The target is 2-amino-4-hydroxy-6-hydroxymethyldihydropteridine pyrophosphokinase from Tateyamaria, an enzyme of folate biosynthesis.

Its sequence, possibly one domain of the protein, is: MPQNQAKLVIALGSNKSSAVGSPAKILQKAIFRMEESGAVIRAQSRFFMTPAVPAGSGPDFVNAVVLLSATWSAPEAITRLHEIEADLGRRRKVRWEQRVVDLDLLAYGDVVRPDVATLRQWMDLPLDQQQESAPGQLLLPHPRMHERAFVLVPMAEVVPDWVHPITRRTVVEMRDSLPVEDLAAIMPFE

The starting design is a 64-residue minibinder: MVKLTKEEKRIFKIIYKYEVGLSISRSDRHEINDEDHQLFLEIIERIEENGVDVDEFAKELFAE

Here is the predicted structure of the unmutated complex.
Amino acid sequence: MPQNQAKLVIALGSNKSSAVGSPAKILQKAIFRMEESGAVIRAQSRFFMTPAVPAGSGPDFVNAVVLLSATWSAPEAITRLHEIEADLGRRRKVRWEQRVVDLDLLAYGDVVRPDVATLRQWMDLPLDQQQESAPGQLLLPHPRMHERAFVLVPMAEVVPDWVHPITRRTVVEMRDSLPVEDLAAIMPFE
Amino acid sequence: MVKLTKEEKRIFKIIYKYEVGLSISRSDRHEINDEDHQLFLEIIERIEENGVDVDEFAKELFAE
Repeated sequence: MPQNQAKLVIALGSNKSSAVGSPAKILQKAIFRMEESGAVIRAQSRFFMTPAVPAGSGPDFVNAVVLLSATWSAPEAITRLHEIEADLGRRRKVRWEQRVVDLDLLAYGDVVRPDVATLRQWMDLPLDQQQESAPGQLLLPHPRMHERAFVLVPMAEVVPDWVHPITRRTVVEMRDSLPVEDLAAIMPFE
Repeated sequence: MVKLTKEEKRIFKIIYKYEVGLSISRSDRHEINDEDHQLFLEIIERIEENGVDVDEFAKELFAE
């Protein structure tokens, strides 16, 4: 393997069309832009459709997960993902319009940032406190990934045996621990 | 002076954080409906109409 390659797990989501096209086409373009930026796509999940919450509050989401190799540090990865989001979603100075694509760095190898205790504290916060607080630094793995069917269902197609460094469970084990109704809402986009 | 209700503060914090790309907020979009985003836009308008910089307002709000 090339030296200094890292394995990154990226979640993709979109529920808005744009000049690029439908949400599914936007996700494909995002993946293409990752490759243009020097990433090698190692695995890609199917696309999944998930409902907006509450039902009828907006268009359905399309979600996917990719595993890629790149020579990026974790901060560089975040920067590049944000550049792709901006490129695909922004037209001009319409700053506060909803984004058309979300790209999340879920995991960077087995790295824990900033440290186990701090990440554990964030993961253990009641949801309302977590939503209303801003961390001062990058958190890895993503502090809410283990709770989200729309993340874990596609992630299980890509890295089923990856072990979360905090929960100490595989992706499949975390997925299977979620409520059945949450899992049932995640439908293949075919 | 821009005064927000408790609920307006909650909505502003959630959506502002999501929109500026703080590292834990991207996938929160499943939890942000169009009505909440419309309220957020109304709050932004109020801040800007009062000559206040939105990012400075947010910084102060997150500080306490």

The site spans strand residues such as the target's Phe61 and Asp104, helix residues such as His82 and Phe150, and loops bearing Trp96, Arg99 and Arg148. Every structure and binding outcome here is computed, not measured. Each variant changes binder residues in the best design so far and is compared with that design.

What happens with leucine in place of Tyr16, which rests on the target's Trp96, and serine in place of Glu31, which bonds to its Gln131 and Arg144? The variant ranks lower and yields no reliable pose. Losing either the aromatic contact or the salt bridge could be responsible.

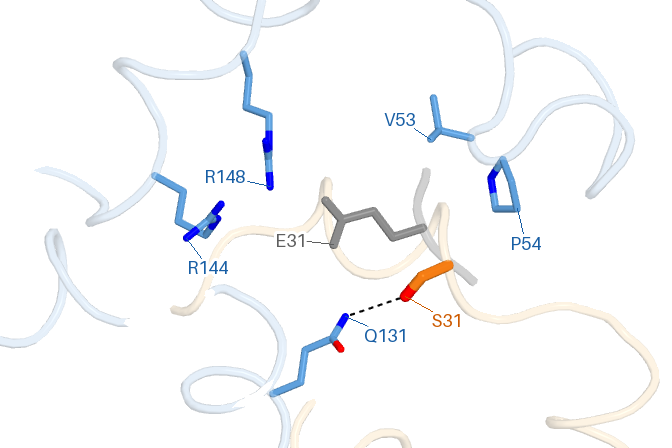
Serine in place of Glu31 near the target's Gln131, Arg144 and Arg148, with the old side chain gray, the new one orange and target residues blue. The close-ups each come from a single predicted structure, whose polar contacts are dashed; the description keeps to bonds found in a majority of the models.

How does threonine fare in place of Ile24, a loop residue lying against the target's Trp122, Pro135, Leu139 and Pro143? Predicted affinity rises, and the change is kept. Thr24 touches the target's His142 and hydrogen-bonds to it through its own backbone, so a smaller, polar side chain may let the loop settle differently.

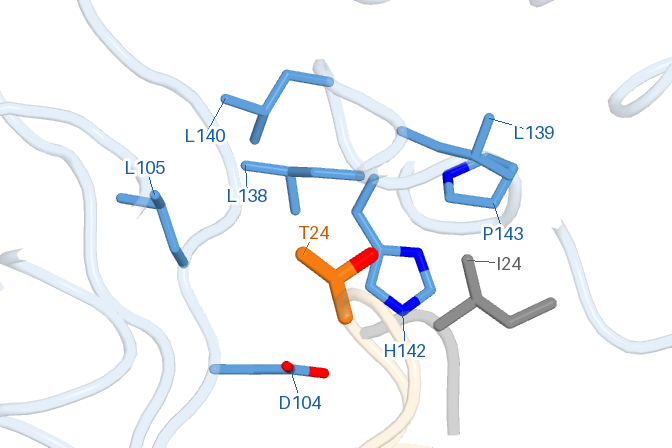
Threonine in place of Ile24, with the target's Asp104, Leu139 and His142.

What about aspartate in place of Ser27, which hydrogen-bonds from helix 2 to the target's Asp104, His142 and Arg148? This is predicted to be severely damaging. Asp27 only grazes the target's Gln130, probably because a carboxylate is repelled from the spot beside Asp104.

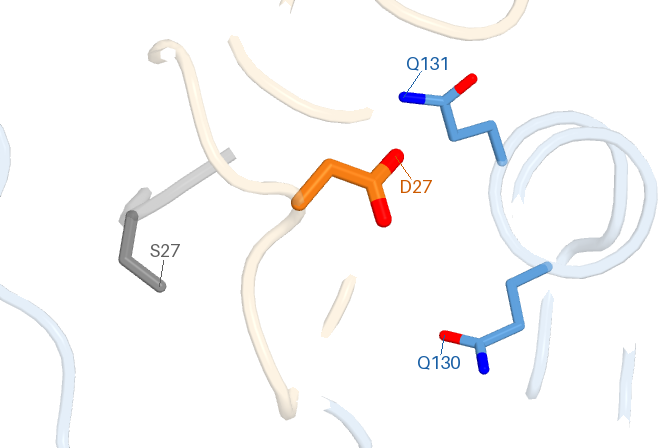
Aspartate in place of Ser27 near the target's Gln130 and Gln131, with the old binder overlaid on the new pose.

What follows from threonine in place of Val20, which touches the target's Trp96, and isoleucine in place of Thr24, the partner of its His142? The variant ranks lower. Thr20 still meets Trp96, while Ile24 returns to the target's Trp122, Leu139 and Pro143 without the His142 bond. The earlier comparison makes position 24 the likelier cause.

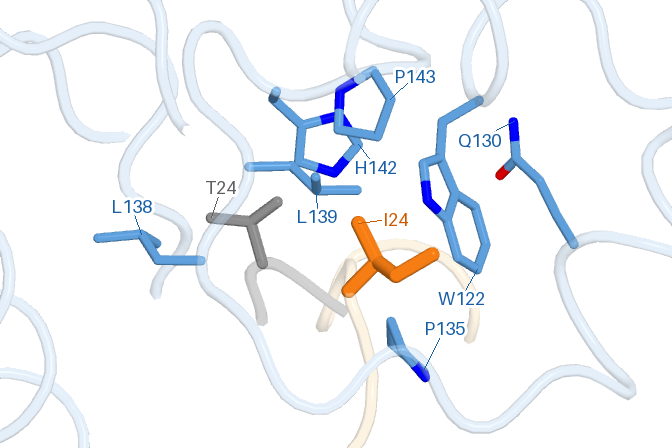
Isoleucine in place of Thr24, with the target's Trp122, His142 and Pro143.

Consider glutamine in place of Arg26, which pairs with the target's Glu85 and lies along its Asp102 and Asp104, plus arginine in place of Glu31, now paired with its Arg148. What results? Predicted affinity falls. Gln26 hardly reaches the target's His142, and Arg31 merely touches its Gln131. Both salt bridges disappear, and either loss may matter.

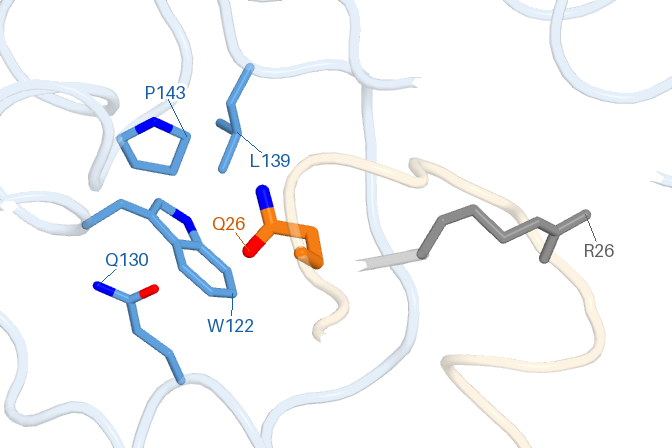
Glutamine in place of Arg26 near the target's Trp122, Leu139 and Pro143, with the old binder overlaid on the new pose.

What is the effect of leucine in place of Phe62, which covers the target's Glu132, Ser133 and Ala134 from helix 4? It is predicted to impair binding. Leu62 makes no lasting contact, suggesting that this loop needs the reach of an aromatic ring.

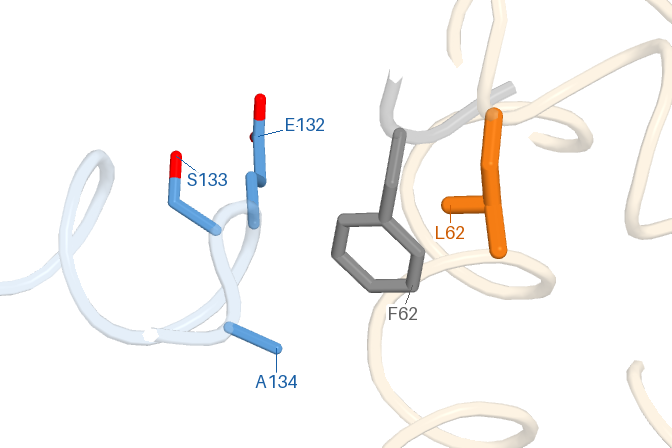
Leucine in place of Phe62, with the target's Glu132, Ser133 and Ala134.

How does the design respond to phenylalanine in place of Lys13, beside the target's Glu132, and leucine in place of Val54, against its Trp96? It ranks much lower, with no dependable pose. Lost charge complementarity or crowding near Trp96 is plausible, but no contacts are available to decide.

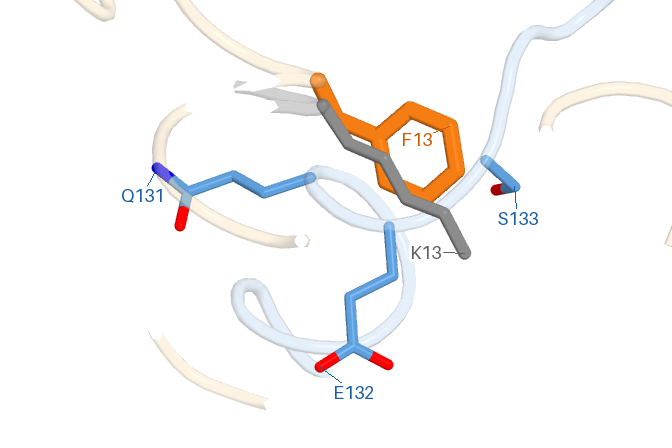
Phenylalanine in place of Lys13, with the target's Gln131, Glu132 and Ser133.

What comes of isoleucine in place of Arg29 and leucine in place of His30? Both original residues touch the target's Phe61, and His30 also hydrogen-bonds to its Asn63. The pair is predicted to be damaging. Ile29 loses steady contact, while Leu30 meets the target's Val53, Arg148 and Phe150. Hydrophobic contact apparently cannot replace the arginine's length, the histidine's bond, or both.

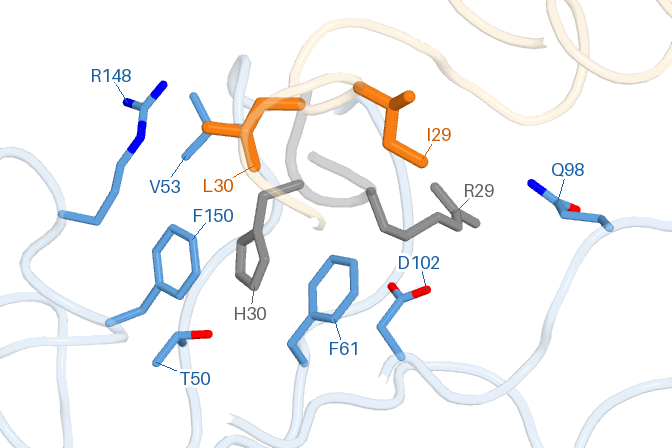
Isoleucine in place of Arg29 and leucine in place of His30, with the target's Val53, Phe61 and Phe150.

And alanine in place of Arg29, which lies on the target's Phe61 and Asp102, with leucine in place of Phe40, which lies on its Trp96? Predicted affinity falls sharply, and no trustworthy pose emerges. Both changes shrink side chains that meet target rings, which may leave too little buried surface.

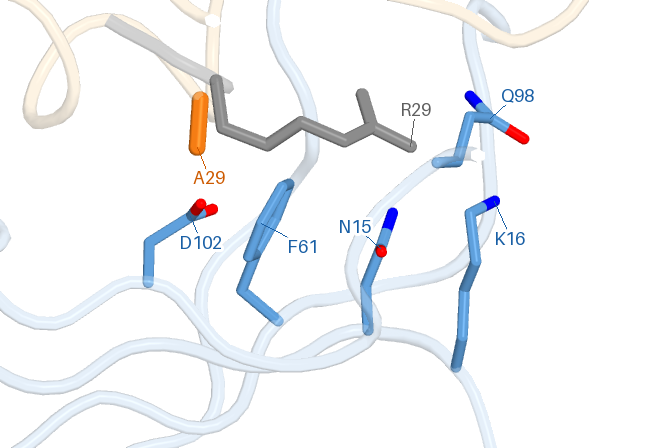
Alanine in place of Arg29, with the target's Lys16, Phe61 and Asp102.

What happens with glutamine in place of Glu19, which forms a salt bridge with the target's Arg99, and tyrosine in place of Phe62, over its Glu132 to Ala134? The variant ranks higher, and both changes carry forward. Gln19 hydrogen-bonds to the backbone of the target's Trp96 and Glu97, while Tyr62 extends to its Pro135. An amide can donate bonds that a carboxylate cannot, though either change could supply the gain.

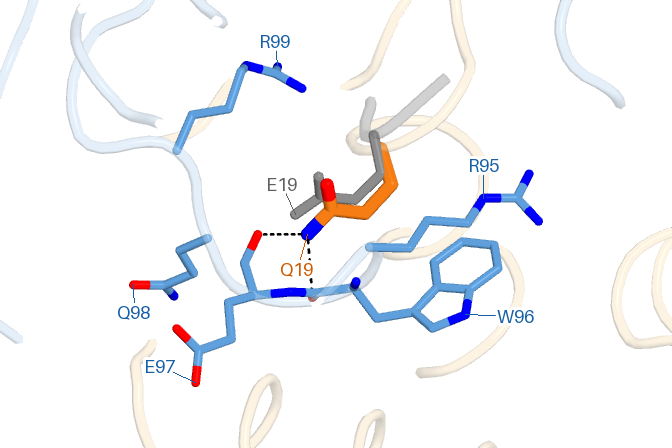
Glutamine in place of Glu19, with the target's Trp96, Glu97 and Arg99.

What about isoleucine in place of Arg26, paired with the target's Glu85 and Asp104, and tyrosine in place of His30, bonded to its Thr50 and Asn63? This is predicted to impair binding greatly. The pose shifts, Ile26 has no stable partner, and Tyr30 touches only the target's Val53. Both sets of polar anchors probably help position helix 2.

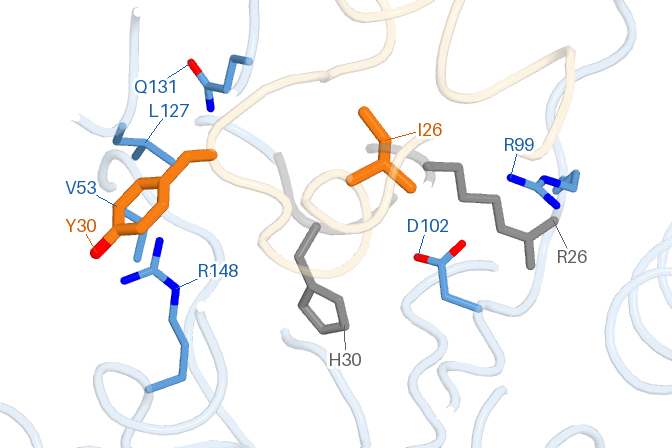
Isoleucine in place of Arg26 and tyrosine in place of His30 near the target's Val53, Arg99 and Asp102, with the old binder overlaid on the new pose.

How does tryptophan in place of Glu31, bonded to the target's Gln131 and Arg144, combine with serine in place of His37, which meets its Trp96 backbone and Gln98? The pair is predicted to be advantageous and is kept. Trp31 nestles among the target's Val53, Leu127, Arg148 and Phe150, and Ser37 hydrogen-bonds to its Gln98. Burying a large ring may outweigh the lost salt bridge, although neither change is tested alone.

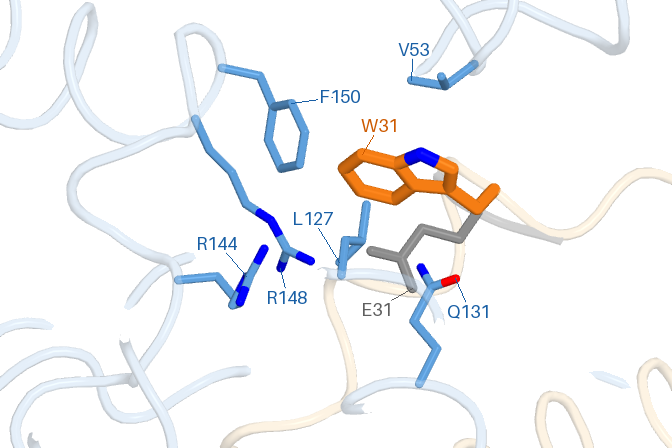
Tryptophan in place of Glu31, with the target's Val53, Leu127, Arg148 and Phe150.

What follows from tyrosine in place of Ser25, which just brushes the target's Asp104, and tryptophan in place of Asp55, paired with its Arg95? The variant ranks far lower and cannot be placed with confidence. Crowding in the binder's loop or the missing salt bridge might explain this.

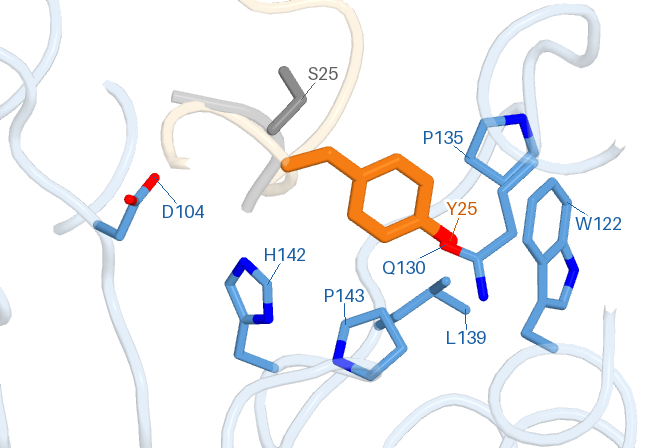
Tyrosine in place of Ser25, with the target's Asp104, His142 and Pro143.

What is the effect of lysine in place of Leu39, a helix 3 residue with no lasting target contact? It is predicted to be tolerated, ranking about the same, and is not kept. Lys39 also stays clear of the target, which probably explains the indifference.

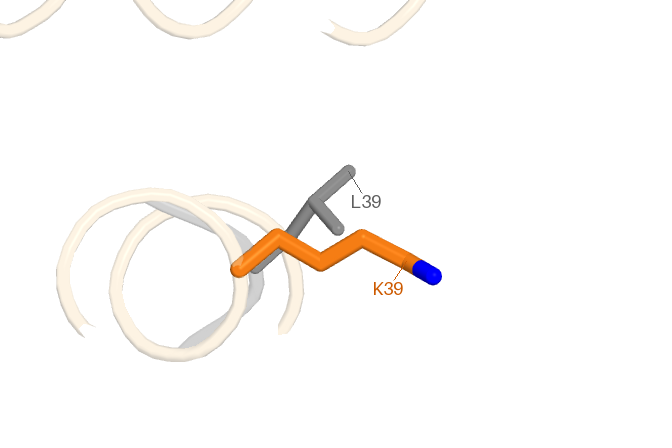
Lysine in place of Leu39, with no target residue close enough to be drawn.

Take glycine in place of Thr24, whose backbone bonds to the target's Asp104 and His142, and lysine in place of His30, bonded to its Thr50 and Asn63. What results? Predicted affinity drops steeply. Gly24 makes only glancing contacts, while Lys30 keeps most of the histidine's partners but loses Asn63. A floppier loop, that missing bond, or both may be responsible.

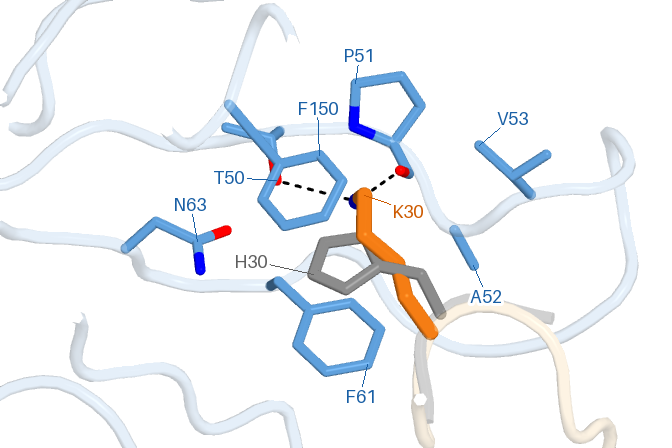
Lysine in place of His30, with the target's Thr50, Phe61 and Asn63.

How does serine fare in place of Leu22, a loop residue against the target's Gln137 and Leu138? It is predicted to be highly damaging. Ser22 barely reaches the target's Ile78 and His82, and the binder's Thr24 loses its backbone bonds. The leucine seems to be a hydrophobic anchor for the whole loop.

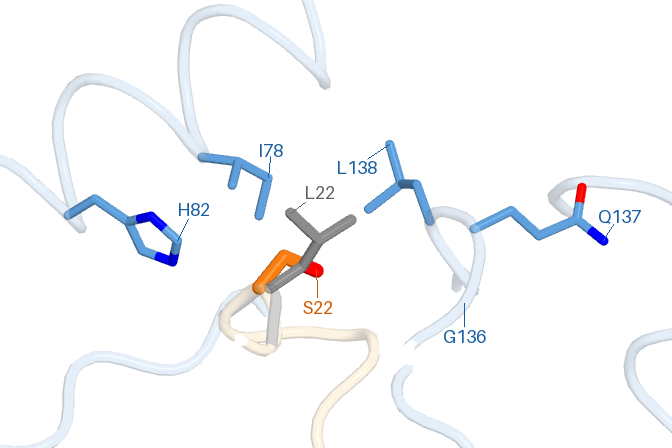
Serine in place of Leu22, with the target's Ile78, His82, Gln137 and Leu138.

What does threonine in place of Val20, now touching the target's Trp96 and Pro135, do alone? Predicted affinity is essentially unchanged, and valine stays. Similar in shape, Thr20 keeps the Trp96 contact, though not Pro135. This supports attributing the earlier paired loss to Ile24.

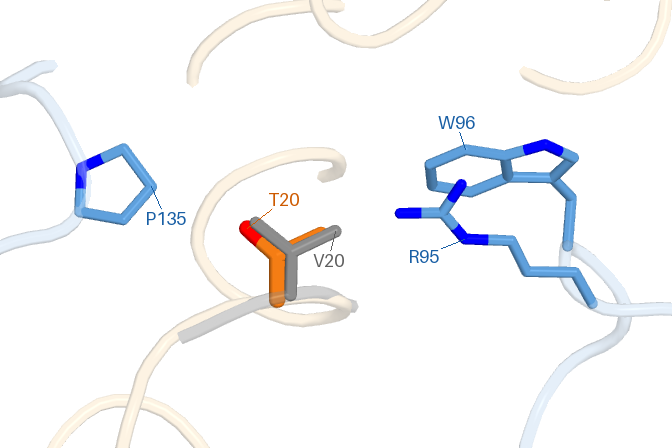
Threonine in place of Val20, with the target's Arg95, Trp96 and Pro135.

The best design overall carries Gln19, Thr24, Trp31, Ser37 and Tyr62. It ranks far higher than the start, and its interface is predicted with confidence.

Its sequence is: MVKLTKEEKRIFKIIYKYQVGLSTSRSDRHWINDEDSQLFLEIIERIEENGVDVDEFAKELYAE

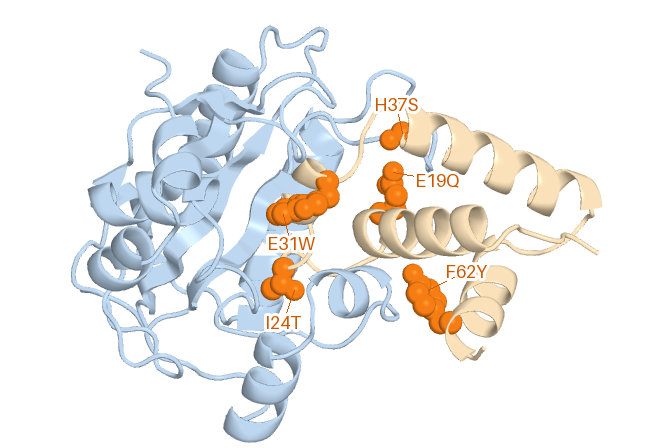
The final complex, with the target pale blue, the binder pale orange and side chains that differ from the start as orange spheres.

The predictions favor a firmly anchored binder loop and helix 2. Single changes support a hydrophobic leucine at 22 against the target's Leu138, threonine over isoleucine at 24 beside His142, and a small, neutral serine at 27 beside Asp104. They also support an aromatic ring at 62 over the target's loop around Ser133.

Paired changes suggest, less firmly, arginine at 26 for the target's acidic patch, arginine at 29 over Phe61, histidine at 30 for Thr50 and Asn63, and tryptophan at 31 by Phe150. Glutamine at 19 and serine at 37 offer hydrogen bonds to the target's Trp96 loop, with the binder's Tyr16, Phe40 and Val54 surrounding Trp96 itself. Binder positions 20 and 39 allow some latitude. The predictions disfavor negative charge at 27, a small polar residue at 22 and leucine at 62, and they caution against added bulk at 25 or giving up the charges at 13 and 55.